# Designing a minibinder for phage regulatory protein CII

The target is phage regulatory protein CII (CP76) from Cohaesibacter.

Target sequence: MTEARQYAADFYLRLRHRCRALIKTCGGIECAADLSRVSQAHIGRYGAPDGRDWMPADVIADLEKDIGEPVVSRALVQALGFEVVKLPDGRWDGDINQQLAAMFKEVGEVTHHIGECLADDGEITPDECRAHRLRKEIDDALQVLVGMKQRVKQIEEGA

Starting binder sequence: MSKYEEYFNLENDAVELFRENKDEEEGEKILKELYKEVEEIMGDDAEFYEEILEDLWEIIKNQ

The two are predicted to dock like this:
């Protein structure tokens, strides 16, 4: 073998496209180069489908920081079987009752939509999952739980 | 939550659908349905992401 790879070829095509998307979202090659330590020529090669150069981790960090979205990093993390959840903005401001209500609302929405799927035909089908946007609703509940976890951490640290 | 998260979830689903349905006619039907969803998710940027899905279909159907 001339080259060792851990993923199938389509993963590396997807990773290259993620680098292209990151560059585009930063405003194009010139803008992305201005946000990083590398030249426009390097930036252009990182997004090229046939390129041999890969965007360095520190350049990914700089570009993702600028746009506030882990476009490339999410792909790397999910390929390992992990999920990325955005941490909530701001500090704990002490309204635990509103946060508990938000959690119950989000979990209740998931439970409600599952109940609707079962009431229609007694099964949860692919079309019902998409129509009720169950994965999106579950992601919303995860976001609330991450927020609560952060508040517990703040309490532990004396905030 | 973010449109990028929604698109990435769609892309993951698309890769699995393409792997399961390598017949040319079926793959094109899948692409047509995906275009509608990409347009809802990405709006003005949809064409950029639709091209990505087309590239993925081309590589996967030959695997």

All structures and changes in binding described here are computed predictions, not measurements.

## Round 1

Will the target be bound less tightly after the replacement Y7F in the binder?

Result: No, it is predicted to be bound more tightly, and this variant becomes the parent, the best design so far. In helix 1, Y7 rests against target R18, whereas F7 has no lasting target contact. Nearby, binder F8 gains contact with target H17 and A21, and binder E11 trades salt bridges to target R14 and R18 for a hydrogen bond to H17. The benefit may come from this rearrangement.

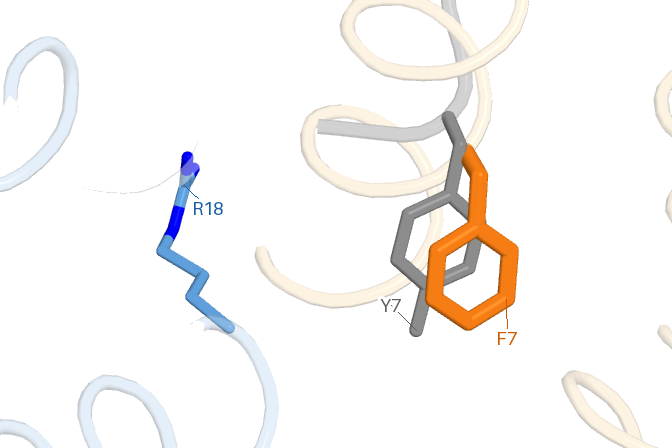
Y7F beside target R18, with the old side chain in gray, the new one in orange and the target in blue. These views use one predicted model apiece and draw its polar contacts as dashes; the discussion ignores those that don't recur across predictions.

## Round 2

What does F8D do to complex formation with the target?

Result: Complex formation is predicted to be essentially unaffected, so the parent stays. The helix 1 ring lies against target H17, R18 and A21, while aspartate forms salt bridges with target R18 and R74. Binder E11 regains its two salt bridges, but binder E5 and D55 lose theirs. The new charge pairs seem to offset what is given up.

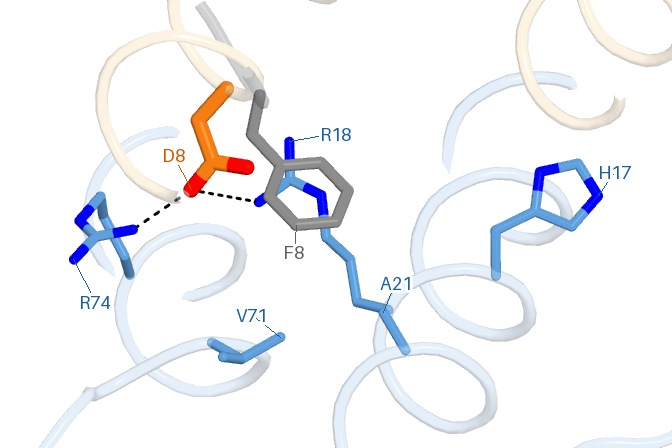
F8D among target H17, R18, A21, V71 and R74.

## Round 3

How does a binder carrying E5R/D55S compare with the parent?

Result: It probably underperforms the parent and is dropped. In helix 1, R5 reaches target E83 and the backbone of V84, but puts a positive charge beside target R74, formerly the salt-bridge partner of E5. In helix 3, S55 exchanges a salt bridge to target R20 for a hydrogen bond to H17. Either replacement, or both, could be responsible.

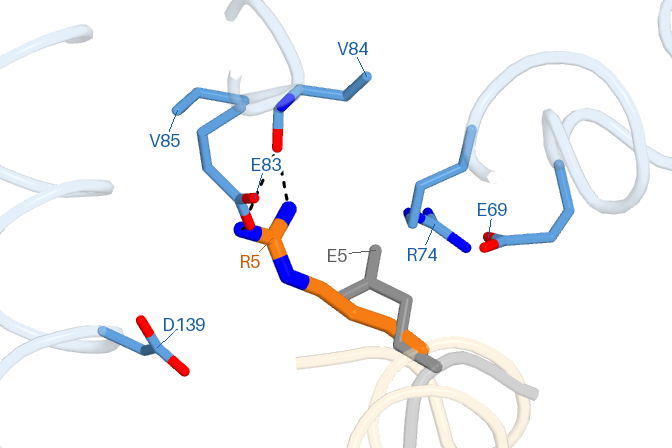
E5R with target E69, R74, E83, V84, V85 and D139.

## Round 4

Does F8L weaken or strengthen the binder's grip on the target?

Result: It weakens the predicted grip, and the parent keeps F8. Leucine leaves target H17, R18 and A21 for R74, A75 and Q78, with several salt bridges rearranging elsewhere. A plausible reading is that leucine gives up the ring's contacts without the compensating charge that aspartate brings.

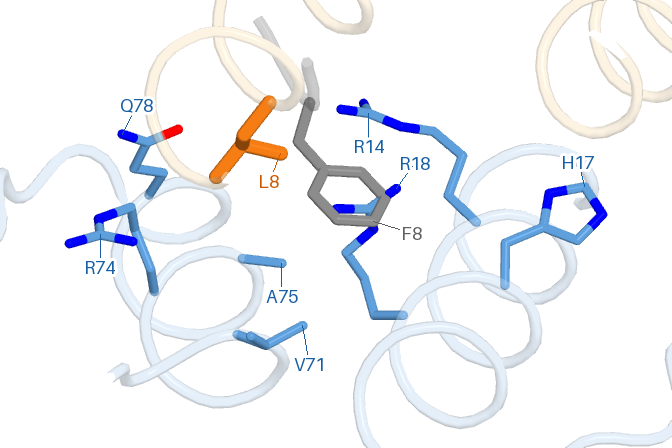
F8L with target H17, R18, R74, A75, Q78 and their neighbours.

## Round 5

Will the target be held less tightly after E5I?

Result: No, about equally tightly in the prediction, and the parent is unchanged. Isoleucine still leans on target R74 but cannot form glutamate's salt bridge to it. It also removes a negative charge near target E69, and binder E11 regains salt bridges to target R14 and R18. These effects may roughly cancel.

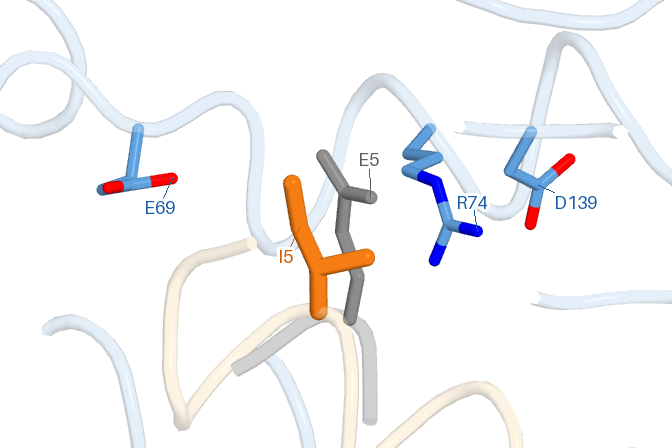
E5I near target E69, R74 and D139.

## Round 6

What outcome would you predict for complex formation after F48Y?

Result: Complex formation is predicted to be strongly disfavoured, and F48 is retained. This helix 3 ring sits against target R20, A21 and K24. The tyrosine variant cannot be placed reliably on the target, so its contacts are unknown. Perhaps the site has no room or hydrogen-bond partner for the added hydroxyl.

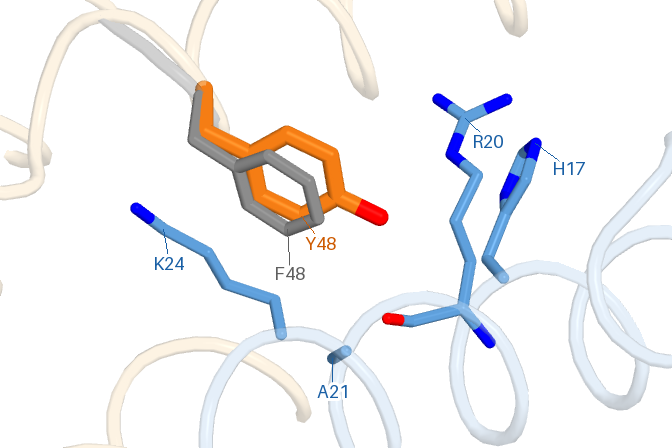
F48Y laid onto the parent's pose, beside target H17, R20, A21 and K24.

## Round 7

How does I59V measure up against the parent?

Result: It probably outperforms the parent and takes its place. Both side chains touch target L13 from helix 3, valine with one carbon fewer. Binder D55 also switches from a salt bridge with target R20 to a hydrogen bond with H17. The smaller side chain may fit more comfortably, though the contacts do not settle why it helps.

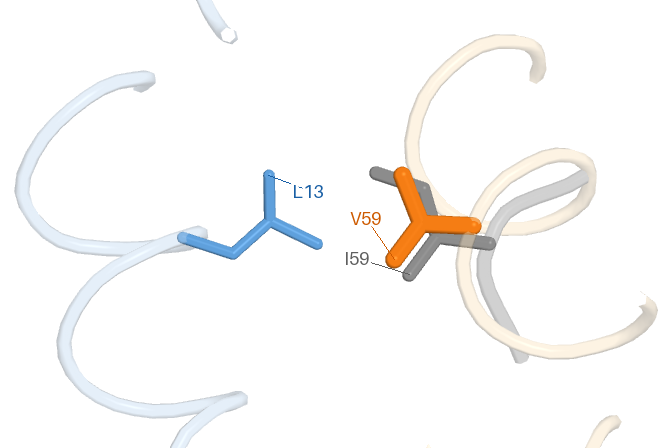
I59V next to target L13.

## Round 8

Does N9E loosen or tighten the hold on the target?

Result: Neither, as the predicted hold is essentially unchanged, and N9 stays. In helix 1, asparagine only grazes target R135. Glutamate forms a salt bridge with it but also approaches the negative target D139, so attraction and repulsion may balance.

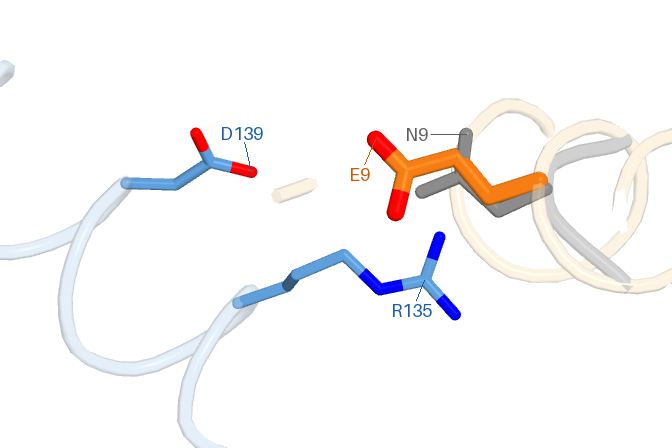
N9E with target R135 and D139.

## Round 9

Will binding be less tight after K36P?

Result: Yes, it is predicted to be far less tight, and the replacement is discarded. Position 36 lies in helix 2, where neither residue keeps contact with the target, and the small interface shifts at binder V15 and D55 hardly explain the loss. Proline lacks the backbone hydrogen-bond donor a helix uses, so it may disturb the fold supporting the binding helices.

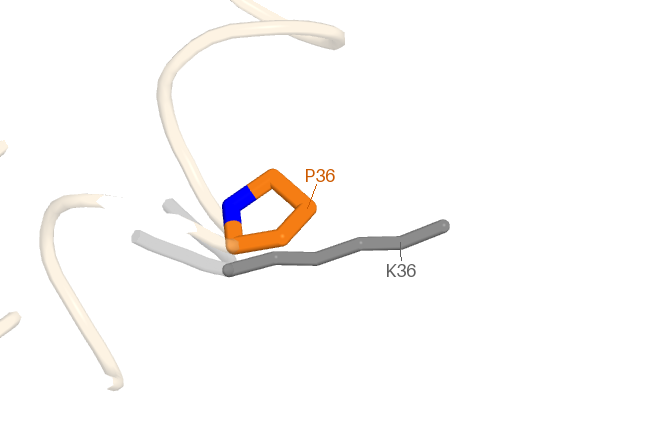
K36P, with no target residue close enough to draw.

## Round 10

How does F8D/I52H affect complex formation?

Result: Complex formation is predicted to be favoured, and both replacements enter the parent. D8 exchanges the ring's packing for salt bridges to target R18 and R74. In helix 3, I52 touches only target H17, whereas H52 also reaches L13 and R14. The binder shifts on the target: its E11 pairs with target R14 and R18, its V15 meets R14, and its E5 loses the salt bridge to target R74.

F8D alone is neutral on the earlier parent in round 2, which suggests a role for histidine. However, I52H is not tested alone, so the gain belongs to the pair.

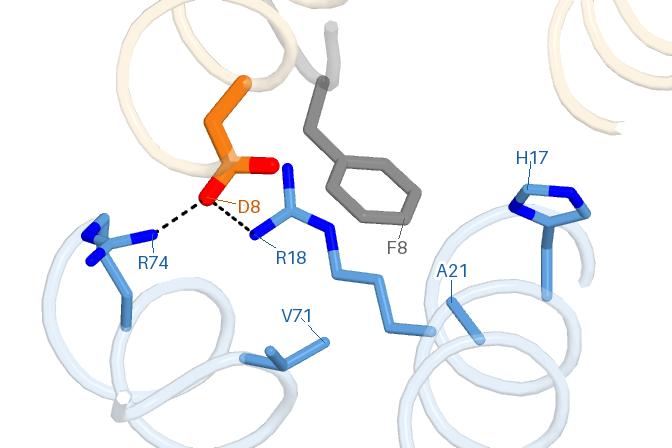
F8D with target H17, R18, A21, V71 and R74.

## Round 11

How does the binder fare with E28K, relative to the parent?

Result: It probably matches the parent and is not adopted. Neither glutamate nor lysine makes a lasting target contact from this helix 2 position, which likely explains why reversing the charge matters so little.

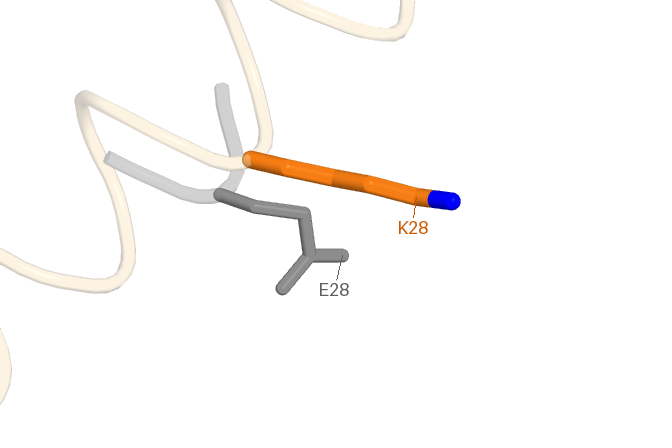
E28K, with no target residue near enough to show.

## Round 12

Is the grip on the target weakened or strengthened by Y4F/E26K?

Result: Neither, since the modelled grip is about the same, and the parent stands. In helix 1, Y4 rests on target E69, while F4 also touches T25 and V71. Binder position 26, in helix 2, stays out of the interface with either charge. The wider contact of the ring brings no evident gain in this pair.

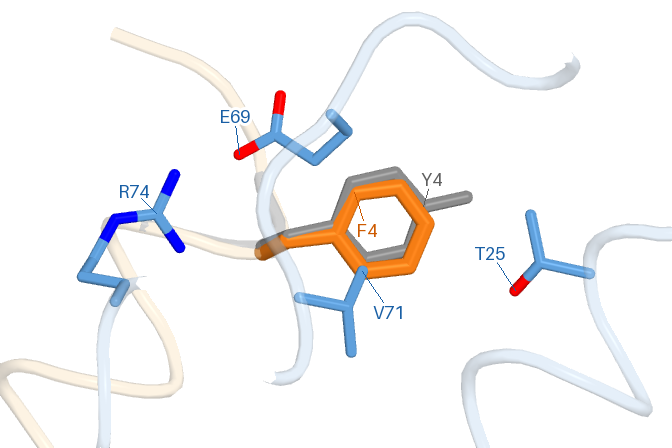
Y4F among target T25, E69, V71 and R74.

## Round 13

Will the target be bound less tightly after Y4F alone?

Result: No, the predicted binding is about equally tight, and Y4 remains. F4 again adds target T25 and V71 to its contact with E69. The hydroxyl appears dispensable, and E26K is unlikely to be masking a benefit in round 12.

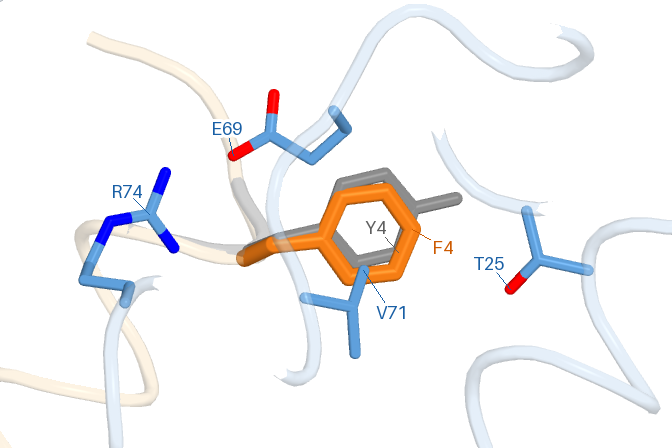
Y4F beside target T25, E69, V71 and R74.

## Round 14

What do you expect E5K/F48H to do to complex formation?

Result: Complex formation is predicted to be disfavoured, so neither replacement is kept. K5 stays against target R74 and adds a salt bridge to target E83 and a hydrogen bond to the backbone of V84. H48 keeps contact with target H17, R20 and K24 and hydrogen-bonds to H17, but loses A21. A more polar ring may suit that patch poorly, or lysine may be unwelcome near R74; the two effects are not separated.

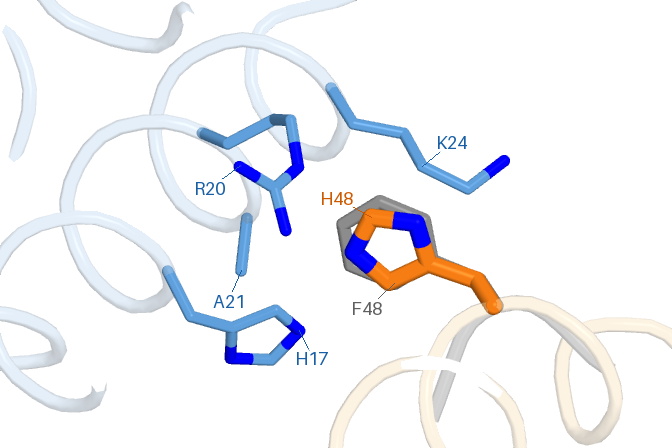
F48H with target H17, R20, A21 and K24.

## Round 15

How does N9E perform against the present parent?

Result: It probably matches the parent, which keeps N9. Asparagine now only brushes target D139, and glutamate sits near that like charge without the salt bridge seen in round 8. Elsewhere, binder D45 gains packing against target K24 and binder D8 loses packing against target R74. Any repulsion seems too mild to matter.

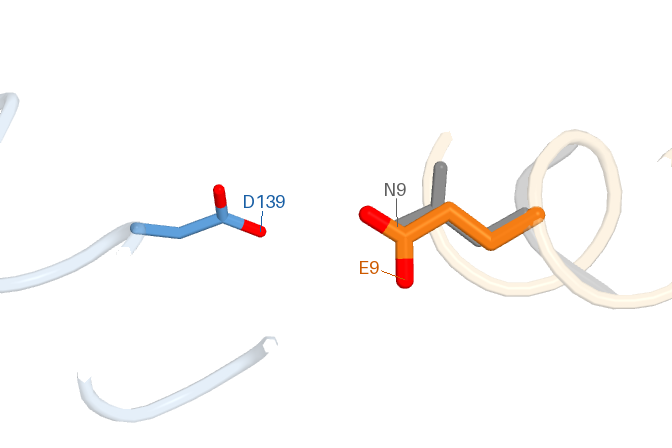
N9E near target D139.

## Round 16

Does Y4R weaken or strengthen the hold on the target?

Result: Neither, as the computed hold is essentially unchanged, and the parent stays. Arginine preserves tyrosine's contact with target E69 and adds a salt bridge to it. Such a pair may yield little because both charges already interact well with water.

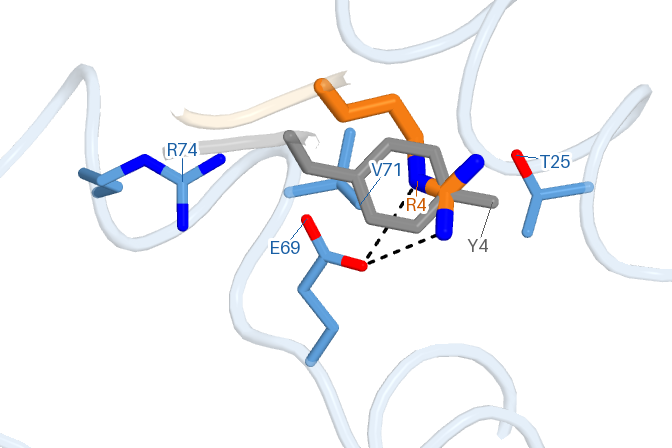
Y4R with target T25, E69, V71 and R74.

## Round 17

Will the target be held less tightly after H52Q?

Result: Yes, less tightly according to the prediction, so H52 is retained. Histidine spans target L13, R14 and H17, while glutamine keeps only H17, adding a hydrogen bond to its backbone. Binder F48 and Y49 also lose target H17, and binder L56 loses target L13, although binder D45 and D55 gain contacts. The flat ring may help seat helix 3 in a way that flexible glutamine cannot.

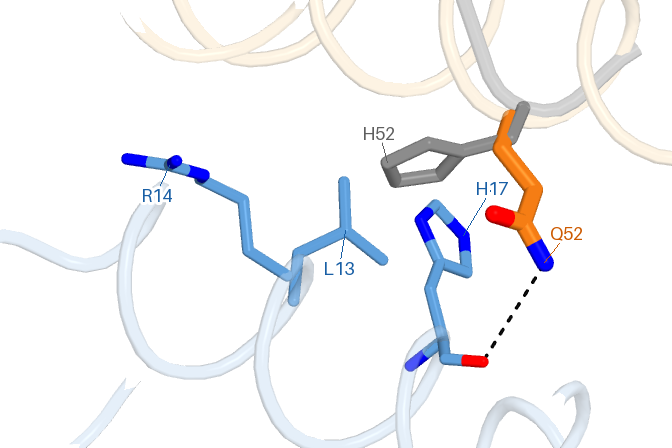
H52Q beside target L13, R14 and H17.

## Round 18

What effect does D55P have on complex formation?

Result: Complex formation is predicted to be about the same, and the parent keeps D55. Both residues only skim target L13 from helix 3. Binder Y4, Y49 and Q63 gain contacts with target T25, A21 and the backbone of A9, respectively. These might offset a cost to the helix, but they do not clearly explain why proline is tolerated here.

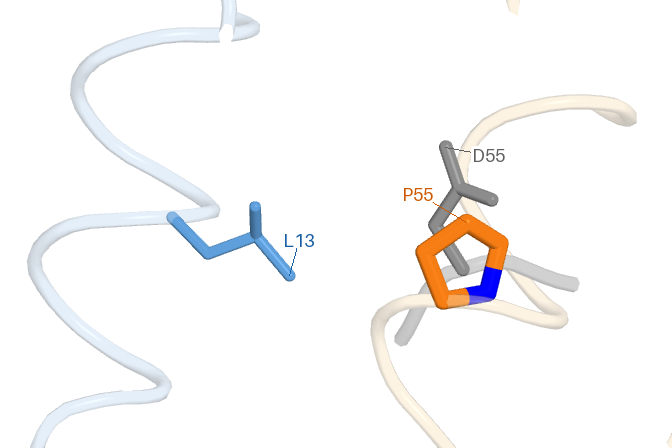
D55P next to target L13.

## What this target wants from a binder

The best design is the parent from round 10, carrying Y7F/F8D/I52H/I59V. It is predicted to bind far better than the starting design, and its interface is modelled with confidence.

Final binder sequence: MSKYEEFDNLENDAVELFRENKDEEEGEKILKELYKEVEEIMGDDAEFYEEHLEDLWEVIKNQ

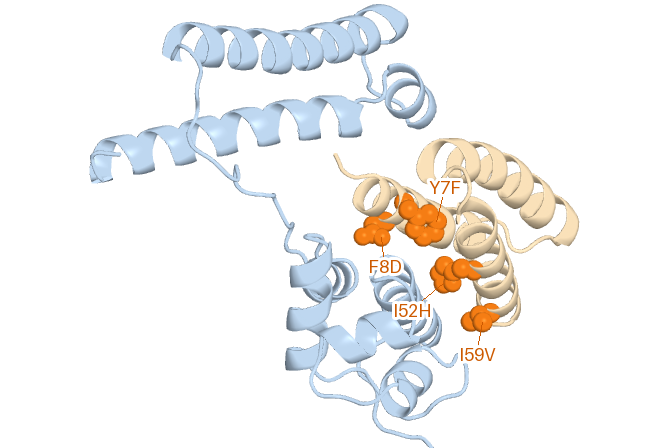
The whole final complex, with the target in pale blue, the binder in pale orange and the side chains that differ from the start as orange spheres.

On helix 1, the predictions favour acidic side chains facing the target's arginines. Binder D8 pairs with target R18 and R74, binder E11 with target R14 and R18, and binder D13 with target R135, while binder R19 meets target D10. D8 is part of a gain only alongside H52. At binder position 7, phenylalanine is preferred to tyrosine, apparently through an indirect effect.

On helix 3, they favour phenylalanine at 48 against target H17, R20, A21 and K24, and histidine at 52 across target L13, R14 and H17. Binder L56 and the small hydrophobic V59 cover target D10 and L13, and binder D45 pairs with target K24.

The predictions argue against leucine at binder position 8, glutamine at 52 and especially tyrosine at 48 or proline at 36. A positive charge at 5 is suspect, though it is tested only in pairs. The replacements tried at 4, 9, 26 and 28 change little, even where they add packing or a salt bridge, so an extra contact alone is no reason to expect tighter binding.